# Side-chain changes in a minibinder against the thrombopoietin receptor

The target was a fibronectin type-III domain of the human thrombopoietin receptor.

Target sequence: PTPNLHWREISSGHLELEWQHPSSWAAQETCYQLRYTGEGHQDWKVLEPPLGARGGTLELRPRSRYRLQLRARLNGPTYQGPWSSWSDPTRVETA

Starting binder sequence: SDSDLSDLPPEERARVEAELSVFIKQIAKGIREIAKERGVEIPDKALEAFIAEVRREMEAFGFIPKFDDEAEMKRAAREFAEHFFEELKRMLQ

Here is the predicted structure of the unmutated complex.
């Protein structure tokens, strides 16, 4: 399942991100990838939050538009899994 | 066909599904043992429905066991059983 991403801007260009784990039993053993790109651009930057993370921070250019996507997979000591589909794009407009 | 496991070769997918079936049975066994130890009545139909949902969820996540041996599988199954027992108990409240 694809996680849902939420965001708020702490200060110009500085975002605080949050997402829900797909399942309570997998929370500590889920890996995420966050990717983002400026609108109209085709080069994505990819970040890998720490294992079990429910969010993080992201520094973007102010007064700019971005698309963010998140995906997940299981990766623990006793089980693993393939990457999910990328989430629907989240549009972000920085102040 | 199956969602997240469909990318595996057929022989590998069958092996993973067989391993998952064994693991799920161990989880269900663990839940029954914990319920008995703690004096909690869990109707058989409730447990069966719950375990079926757990299996569907694990398949949807593409759960691929990585147990080195049977002892590791049983330890992991007990940990999952502890978690799922508490969840099932809350749902029956």
């Amino acid at each position: 399942p694809t996680p849902n991403l939420h965001w708020r801007e702490i200060s110009s260009g500085h975002l605080e991100l949050e997402w829900q784990h797909p399942s309570s039993w997998a929370a500590q053993e889920t890996c995420y990838q966050l990717r983002y790109t400026g609108e109209g651009h085709q080069d994505w930057k990819v970040l890998e939050p720490p294992l079990g993370a429910r969010g993080g921070t992201l520094e973007l250019r102010p007064r700019s538009r971005y698309r963010l996507q998140l995906r997940a997979r299981l990766n623990g000591p006793t089980y693993q899994g393939p990457w999910s589909s990328w989430s629907d794009p989240t549009r972000v407009e920085t102040a | 066909s199956d969602s997240d496991l469909s990318d595996l070769p057929p022989e590998e997918r069958a092996r993973v599904e067989a391993e998952l079936s064994v693991f799920i049975k161990q989880i269900a066994k663990g839940i029954r043992e914990i319920a008995k130890e703690r004096g909690v009545e869990i109707p058989d139909k409730a447990l069966e429905a719950f375990i079926a949902e757990v299996r569907r969820e694990m398949e949807a996540f593409g759960f691929i066991p990585k147990f080195d041996d049977e002892a590791e599988m049983k330890r992991a199954a007990r940990e999952f059983a502890e978690h799922f027992f508490e969840e099932l108990k809350r749902m029956l409240q």

All structures were modelled rather than measured, so every effect on binding is a prediction.

## Round 1: E57S + G62Q + I64Q

For E57S + G62Q + I64Q, the predicted call was far worse than the starting design, which remained the reference. In the binder's second helix, Glu57 had hydrogen-bonded to target Ser23 and Trp25. In the following loop, Gly62 had skimmed target Gln80 to Pro82, and Ile64 had shared a backbone hydrogen bond with Gln80.

The variant could not be placed reliably on the target. Serine may have been too short for the glutamate's bonds, or glutamine too bulky for the glycine's place, but the changes were not separated.

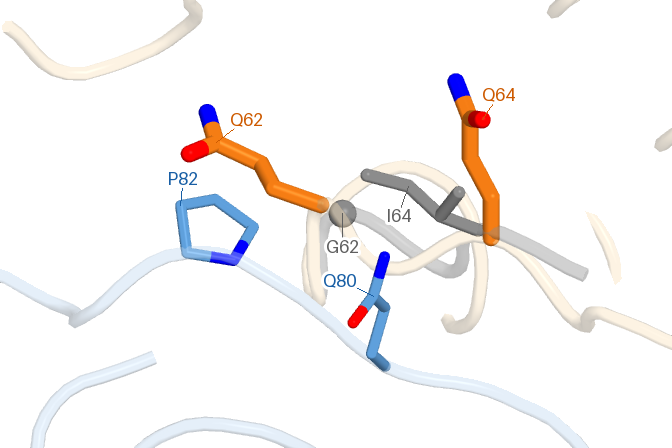
G62Q and I64Q laid onto the reference pose near target Gln80 and Pro82, with old side chains gray, new ones orange and target residues blue. Dashes in these pictures mark polar contacts in a single prediction; a bond that most other predictions lack is treated as absent in the text.

## Round 2: D7R

The D7R change seemed to do nothing to predicted binding and was not kept. Neither aspartate nor arginine at this binder loop position held a steady contact with the target, which probably explained why reversing the charge mattered so little.

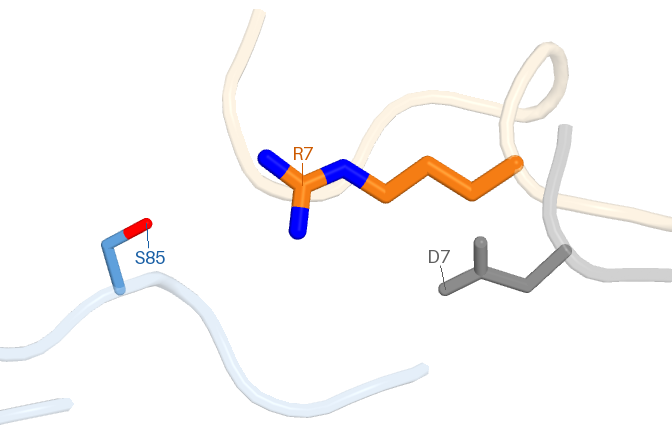
D7R with target Ser85.

## Round 3: D4I + F61L + F63T

The D4I + F61L + F63T variant was expected to bind far less tightly than the reference and was dropped. Binder Asp4 had only grazed target Pro82, whereas Phe61 and Phe63 had both rested on target Trp25 and Leu74, with Phe63 also reaching Tyr79. No dependable complex emerged. Removing both rings plausibly stripped the cover from this hydrophobic patch, although no single change could be blamed.

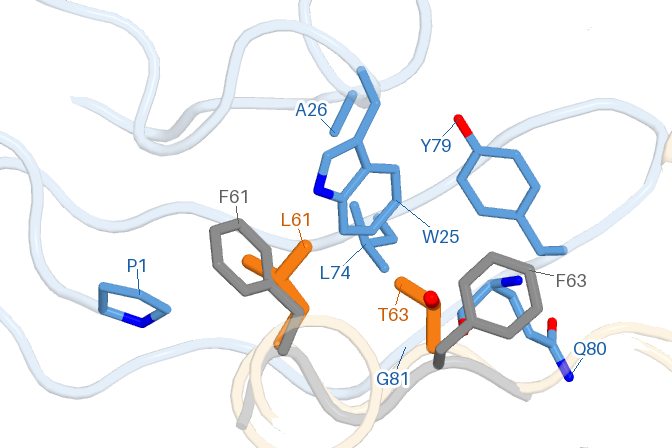
F61L and F63T laid onto the reference pose near target Pro1, Trp25, Leu74 and Tyr79.

## Round 4: F63Y + F67W + F84Y

Judged against the reference, the F63Y + F67W + F84Y variant had a far looser predicted hold and was set aside. Binder Phe63 had lain against the hydrophobic patch, loop residue Phe67 against target Thr78, and third-helix residue Phe84 against target Trp25. All stayed aromatic, yet the variant found no convincing position. The added hydroxyls or the larger ring may have fitted poorly into closely packed sites.

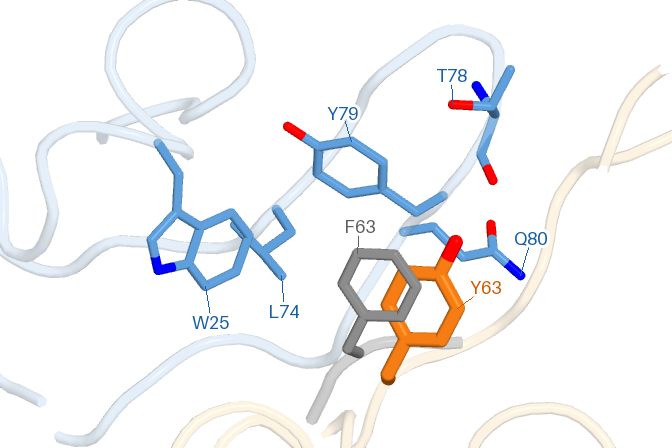
F63Y laid onto the reference pose near target Trp25, Leu74 and Tyr79.

## Round 5: D7R + F61L + A76V

For D7R + F61L + A76V, the predicted call was better, and the variant became the reference. In the binder's third helix, Val76 packed against target Thr78, which alanine had scarcely reached. Leu61 kept the phenylalanine's contacts with target Pro1, Pro22, Trp25 and Leu74 but lost Ser23, while Arg7 brushed target Trp83.

Since D7R alone had been neutral, the gain probably came from valine filling space beside Thr78, from a better fit of leucine, or from both. The tolerance of Leu61 also made F63T the likelier cause of the loss in round 3.

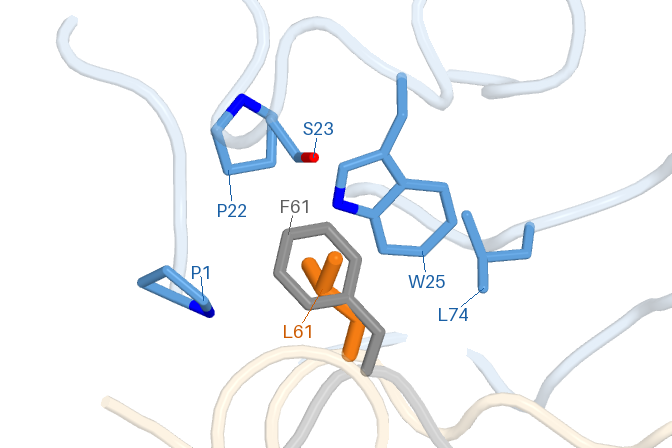
F61L with target Pro1, Pro22, Ser23, Trp25 and Leu74.

## Round 6: F84Y

The F84Y change seemed to hurt predicted binding severely and was rejected. Binder Phe84 had packed against target Trp25, and with tyrosine the complex could not be modelled with confidence. The only addition was a hydroxyl, suggesting that the ring tip had no spare room or no hydrogen-bond partner. This change alone could have accounted for round 4.

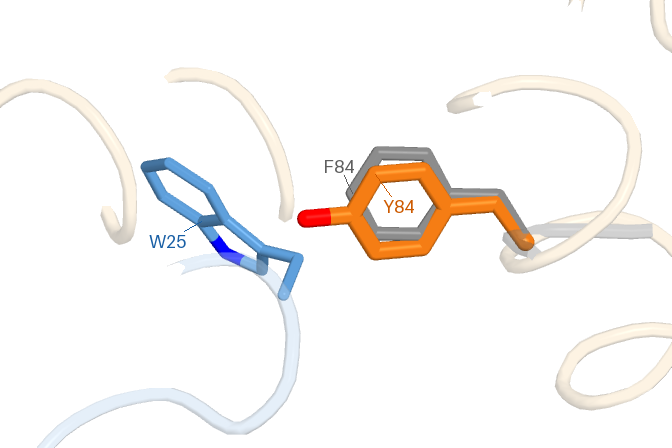
F84Y laid onto the reference pose beside target Trp25.

## Round 7: R7Y + A60S + F63Y

The R7Y + A60S + F63Y variant was expected to bind much less tightly than the reference, which stood. Binder Arg7 and Ala60 had made only glancing contact with target Trp83 and Pro1, respectively, while Phe63 had sat among target Trp25, Leu74 and Tyr79. The variant had no reliable placement. A polar hydroxyl at position 63 was the most plausible cause, though it was not tested alone.

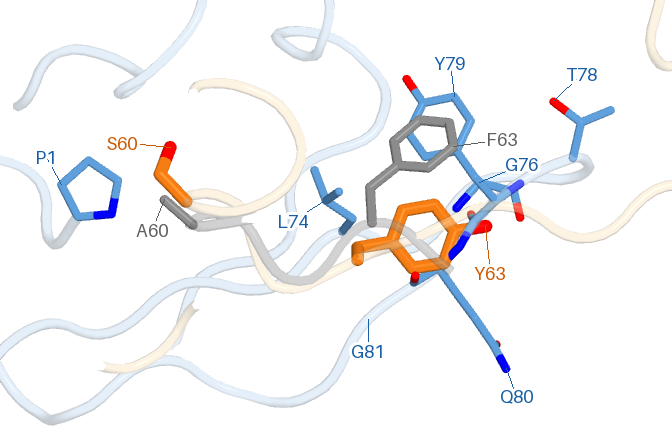
F63Y and A60S laid onto the reference pose near target Pro1, Leu74, Tyr79 and Gln80.

## Round 8: E72G + F80L

Against the reference, the modelled hold of E72G + F80L was far looser, and neither change was kept. In the binder's third helix, Gly72 lost the glutamate's packing against target Thr78, and binder Phe67 lost that residue too. Leu80 still touched target Trp25 and Tyr79, and binder Val76 now reached Tyr79. The loss may have reflected a less enclosed Thr78, a helix destabilized by glycine, or poorer coverage of the target's rings by leucine.

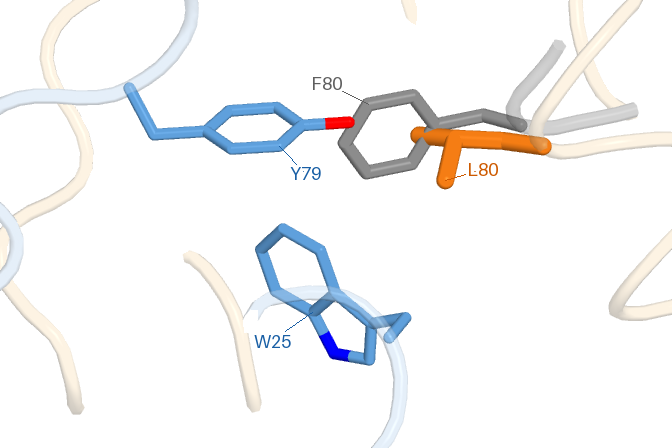
F80L with target Trp25 and Tyr79.

## Round 9: F84W

For F84W, the predicted call was far worse, leaving the reference in place. Binder Phe84 had lain against target Trp25, but the tryptophan variant gave no trustworthy complex. Together with F84Y, this suggested a site that fitted a phenyl ring and had little tolerance for extra bulk or polarity.

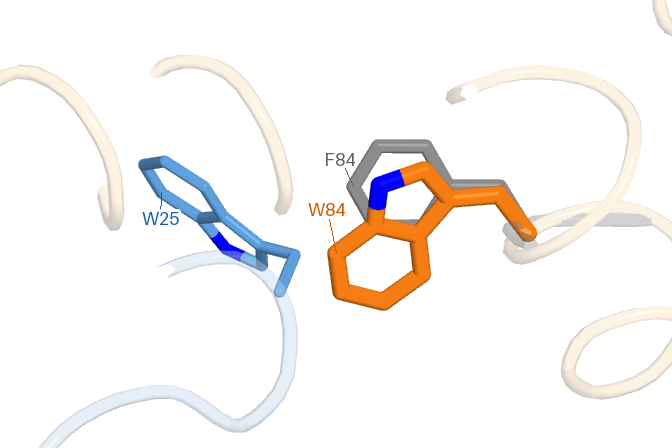
F84W laid onto the reference pose beside target Trp25.

## Round 10: D68K

The D68K change seemed to help predicted binding and was carried into the reference. This binder loop residue had no stable contact with the target before or after, so contacts did not explain the gain. An effect on loop conformation or on the binder's net negative charge was possible.

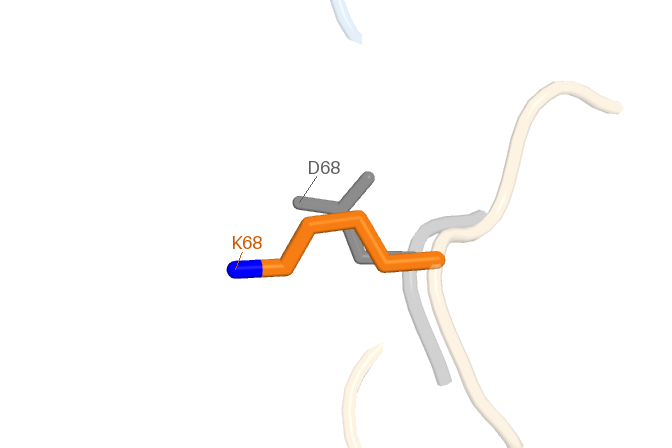
D68K, with no target residue close enough to be drawn.

## Round 11: E57A + M58E + F63L

The E57A + M58E + F63L variant was expected to bind far less tightly than the reference and was discarded. Binder Glu57, Met58 and Phe63 had all packed around target Trp25, with Glu57 also hydrogen-bonding to it. The variant's position on the target was uncertain. Alanine removed the hydrogen-bonding group, glutamate put a charge in a nonpolar site, and leucine replaced a broad ring, so any of them might have contributed.

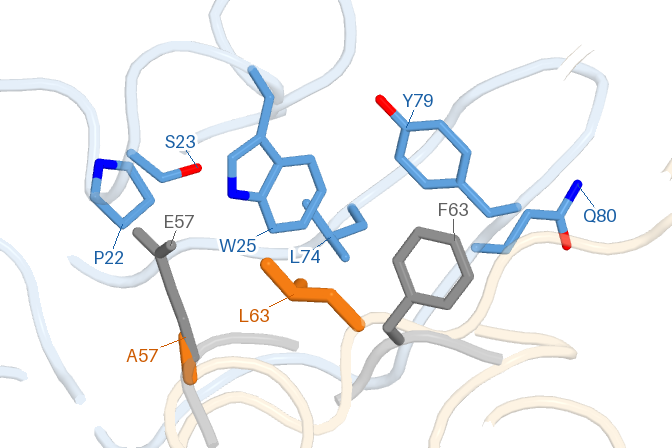
F63L and E57A laid onto the reference pose near target Ser23, Trp25, Leu74 and Tyr79.

## Round 12: D2S

Judged against the reference, the predicted hold of D2S was neither firmer nor looser, and Asp2 stayed. The binder's aspartate had hardly met target Ser85, whereas serine packed against it and formed hydrogen bonds, including to its backbone. Binder Ser3 gained contact with target Ser84, while binder Asp4 left target Pro82. New bonds at a probably mobile chain end may have been worth little, or were offset by the lost packing.

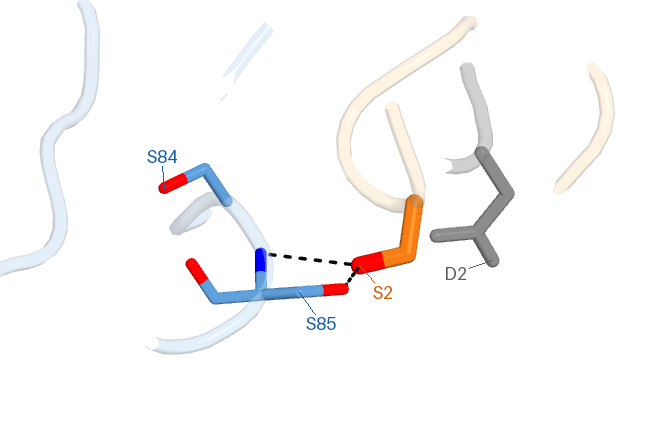
D2S with target Ser84 and Ser85.

## Round 13: K66Q

For K66Q, the predicted call was no real difference, and the reference was retained. Like lysine, glutamine in this binder loop made a backbone hydrogen bond with target Thr78 and lay along Thr78, Tyr79 and Gln80. Elsewhere, binder Glu57 gained a bond to target Ser23, while binder Ser1 and His83 lost packing against target Pro1 and Ser24, respectively. The positive charge at position 66 appeared dispensable.

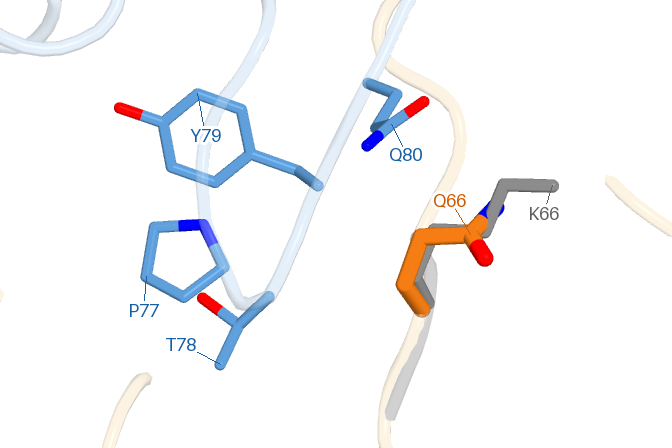
K66Q with target Pro77, Thr78, Tyr79 and Gln80.

## Round 14: R7G

The R7G change seemed to leave predicted binding unaltered and was not adopted. In the current reference, binder Arg7 hydrogen-bonded to target Ser85, a contact that glycine gave up. Binder Ser3 gained target Ser84, while binder Ser1 and Asp4 lost target Pro1 and Pro82. As in round 12, bonding to Ser85 appeared to count for little.

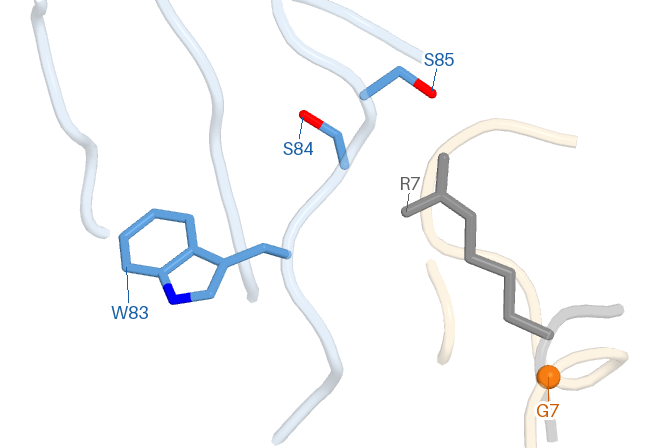
R7G with target Trp83, Ser84 and Ser85.

## Round 15: M58L + L61I

The M58L + L61I variant was expected to bind less tightly than the reference and was not carried forward. In the binder's second helix, Leu58 preserved the contact with target Trp25. Ile61 kept target Trp25 and Leu74 but no longer reached Pro1 or Pro22. Binder His83 also lost its hydrogen bond and packing with target Ser24, and binder Ser1 left target Pro1.

New contacts from binder Ile64 to target Gln80 and from binder Lys66 to the target Gly76 backbone did not compensate. Isoleucine branches closer to the backbone than leucine and may have fitted less well, although M58L could have shared responsibility.

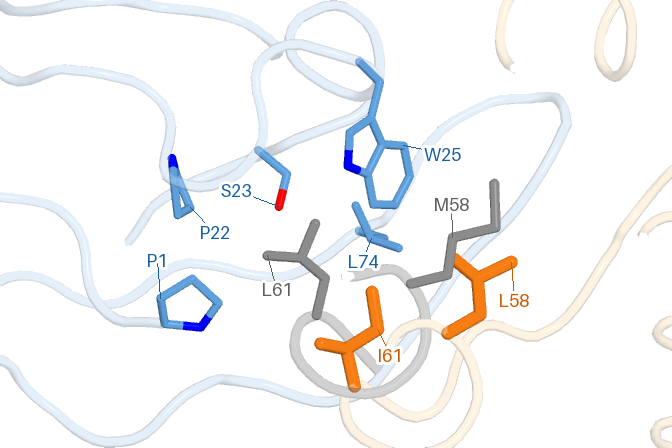
L61I and M58L with target Pro1, Pro22, Trp25 and Leu74.

## Round 16: G62P + F80L + F84K

Compared with the reference, G62P + F80L + F84K had a far looser computed hold and was rejected. Binder Gly62 had lightly touched target Leu74 and Gln80 to Pro82, while Phe80 and Phe84 had both pressed against target Trp25. No credible bound arrangement was obtained. Lysine at the already sensitive position 84 was a likely cause, but proline could also have distorted the loop, and Leu80 had featured in an earlier large loss.

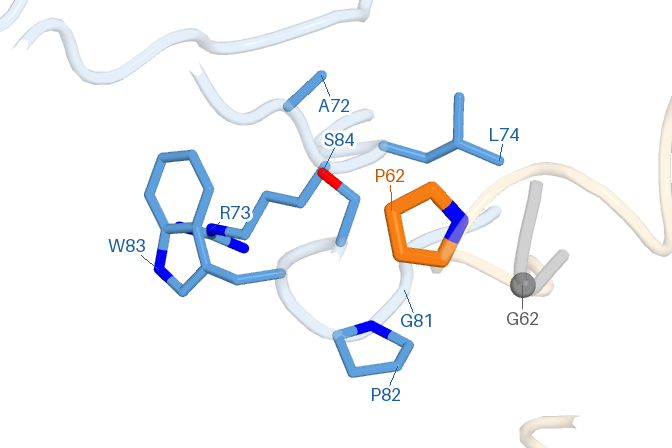
G62P laid onto the reference pose near target Leu74, Gly81, Pro82 and Trp83.

## Round 17: D4L + K66L

For D4L + K66L, the predicted call was better, and both changes entered the reference. Binder Leu4 kept the aspartate's contact with target Pro82 and extended to Ser84. Leu66 preserved the backbone bond to target Thr78 and the packing along Thr78, Tyr79 and Gln80, while binder Ser1 lost target Pro1. Nonpolar side chains may have suited the proline and tyrosine rings better than charged ones, but neither leucine was tested alone.

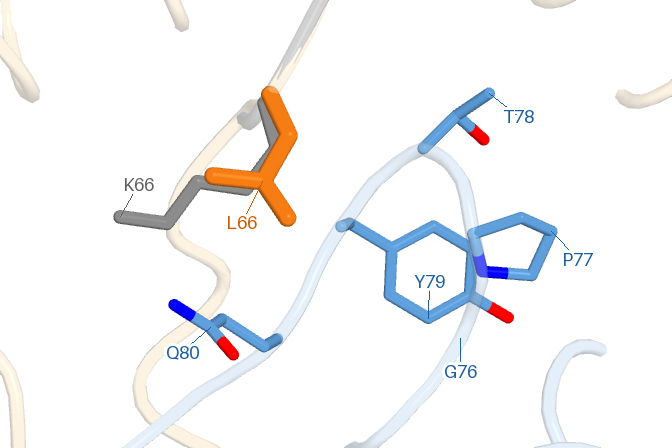
K66L with target Thr78, Tyr79 and Gln80.

## Round 18: I64T

The I64T change seemed to make no difference to predicted binding, and Ile64 was kept. Threonine in this binder loop maintained the backbone hydrogen bond with target Gln80 and added some packing against it. Because the bond ran between main chains, it probably depended little on which of these similarly branched side chains was present.

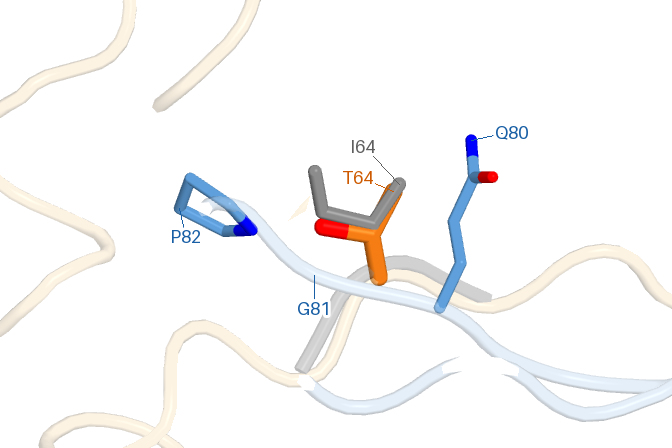
I64T with target Gln80, Gly81 and Pro82.

## The best design

The best design was the round 17 variant, which carried D4L + D7R + F61L + K66L + D68K + A76V. It was predicted to bind far better than the starting design, and its interface was modelled with confidence.

Final binder sequence: SDSLLSRLPPEERARVEAELSVFIKQIAKGIREIAKERGVEIPDKALEAFIAEVRREMEALGFIPLFKDEAEMKRVAREFAEHFFEELKRMLQ

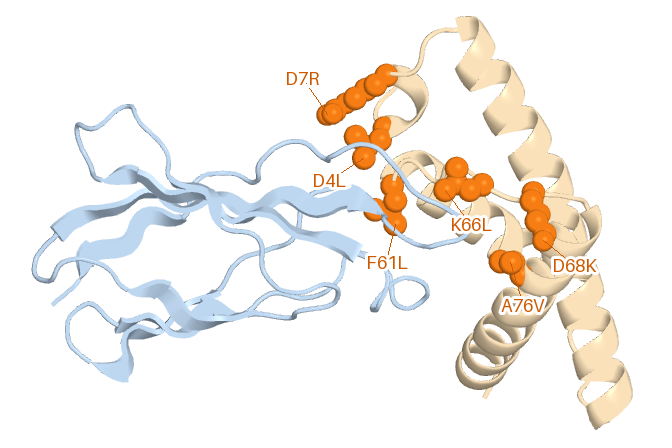
The whole final complex, with the target pale blue, the binder pale orange and the side chains that differ from the start as orange spheres.

## What the predictions favored

The predictions favored a close, largely nonpolar enclosure of target Trp25, Leu74 and Tyr79. Binder Met58, Leu61, Phe63, Phe80 and Phe84 supplied it, bordered by hydrogen bonds from Glu57 to target Trp25 and from His83 to target Ser24. The case for phenylalanine was clearest at position 84, where single changes were tested. At positions 63 and 80 it rested on combined changes.

Along target Thr78 to Gln80, the favored binder made backbone hydrogen bonds from positions 64 and 66, both of which accepted other side chains, and surrounded Thr78 with Phe67, Glu72 and Val76. Predicted gains came with variants that placed leucine at 4 and 66, leucine at 61 with valine at 76, or lysine at the noncontacting position 68. Hydrogen bonds from positions 2 and 7 to target Ser85 brought no evident benefit.

The predictions argued against larger or more polar rings at binder position 84. They also disfavored combinations that replaced Phe63 or Gly62, shortened Glu57, trimmed Glu72 and Phe80, paired Leu58 with Ile61, or put a charge into the nonpolar packing around target Trp25.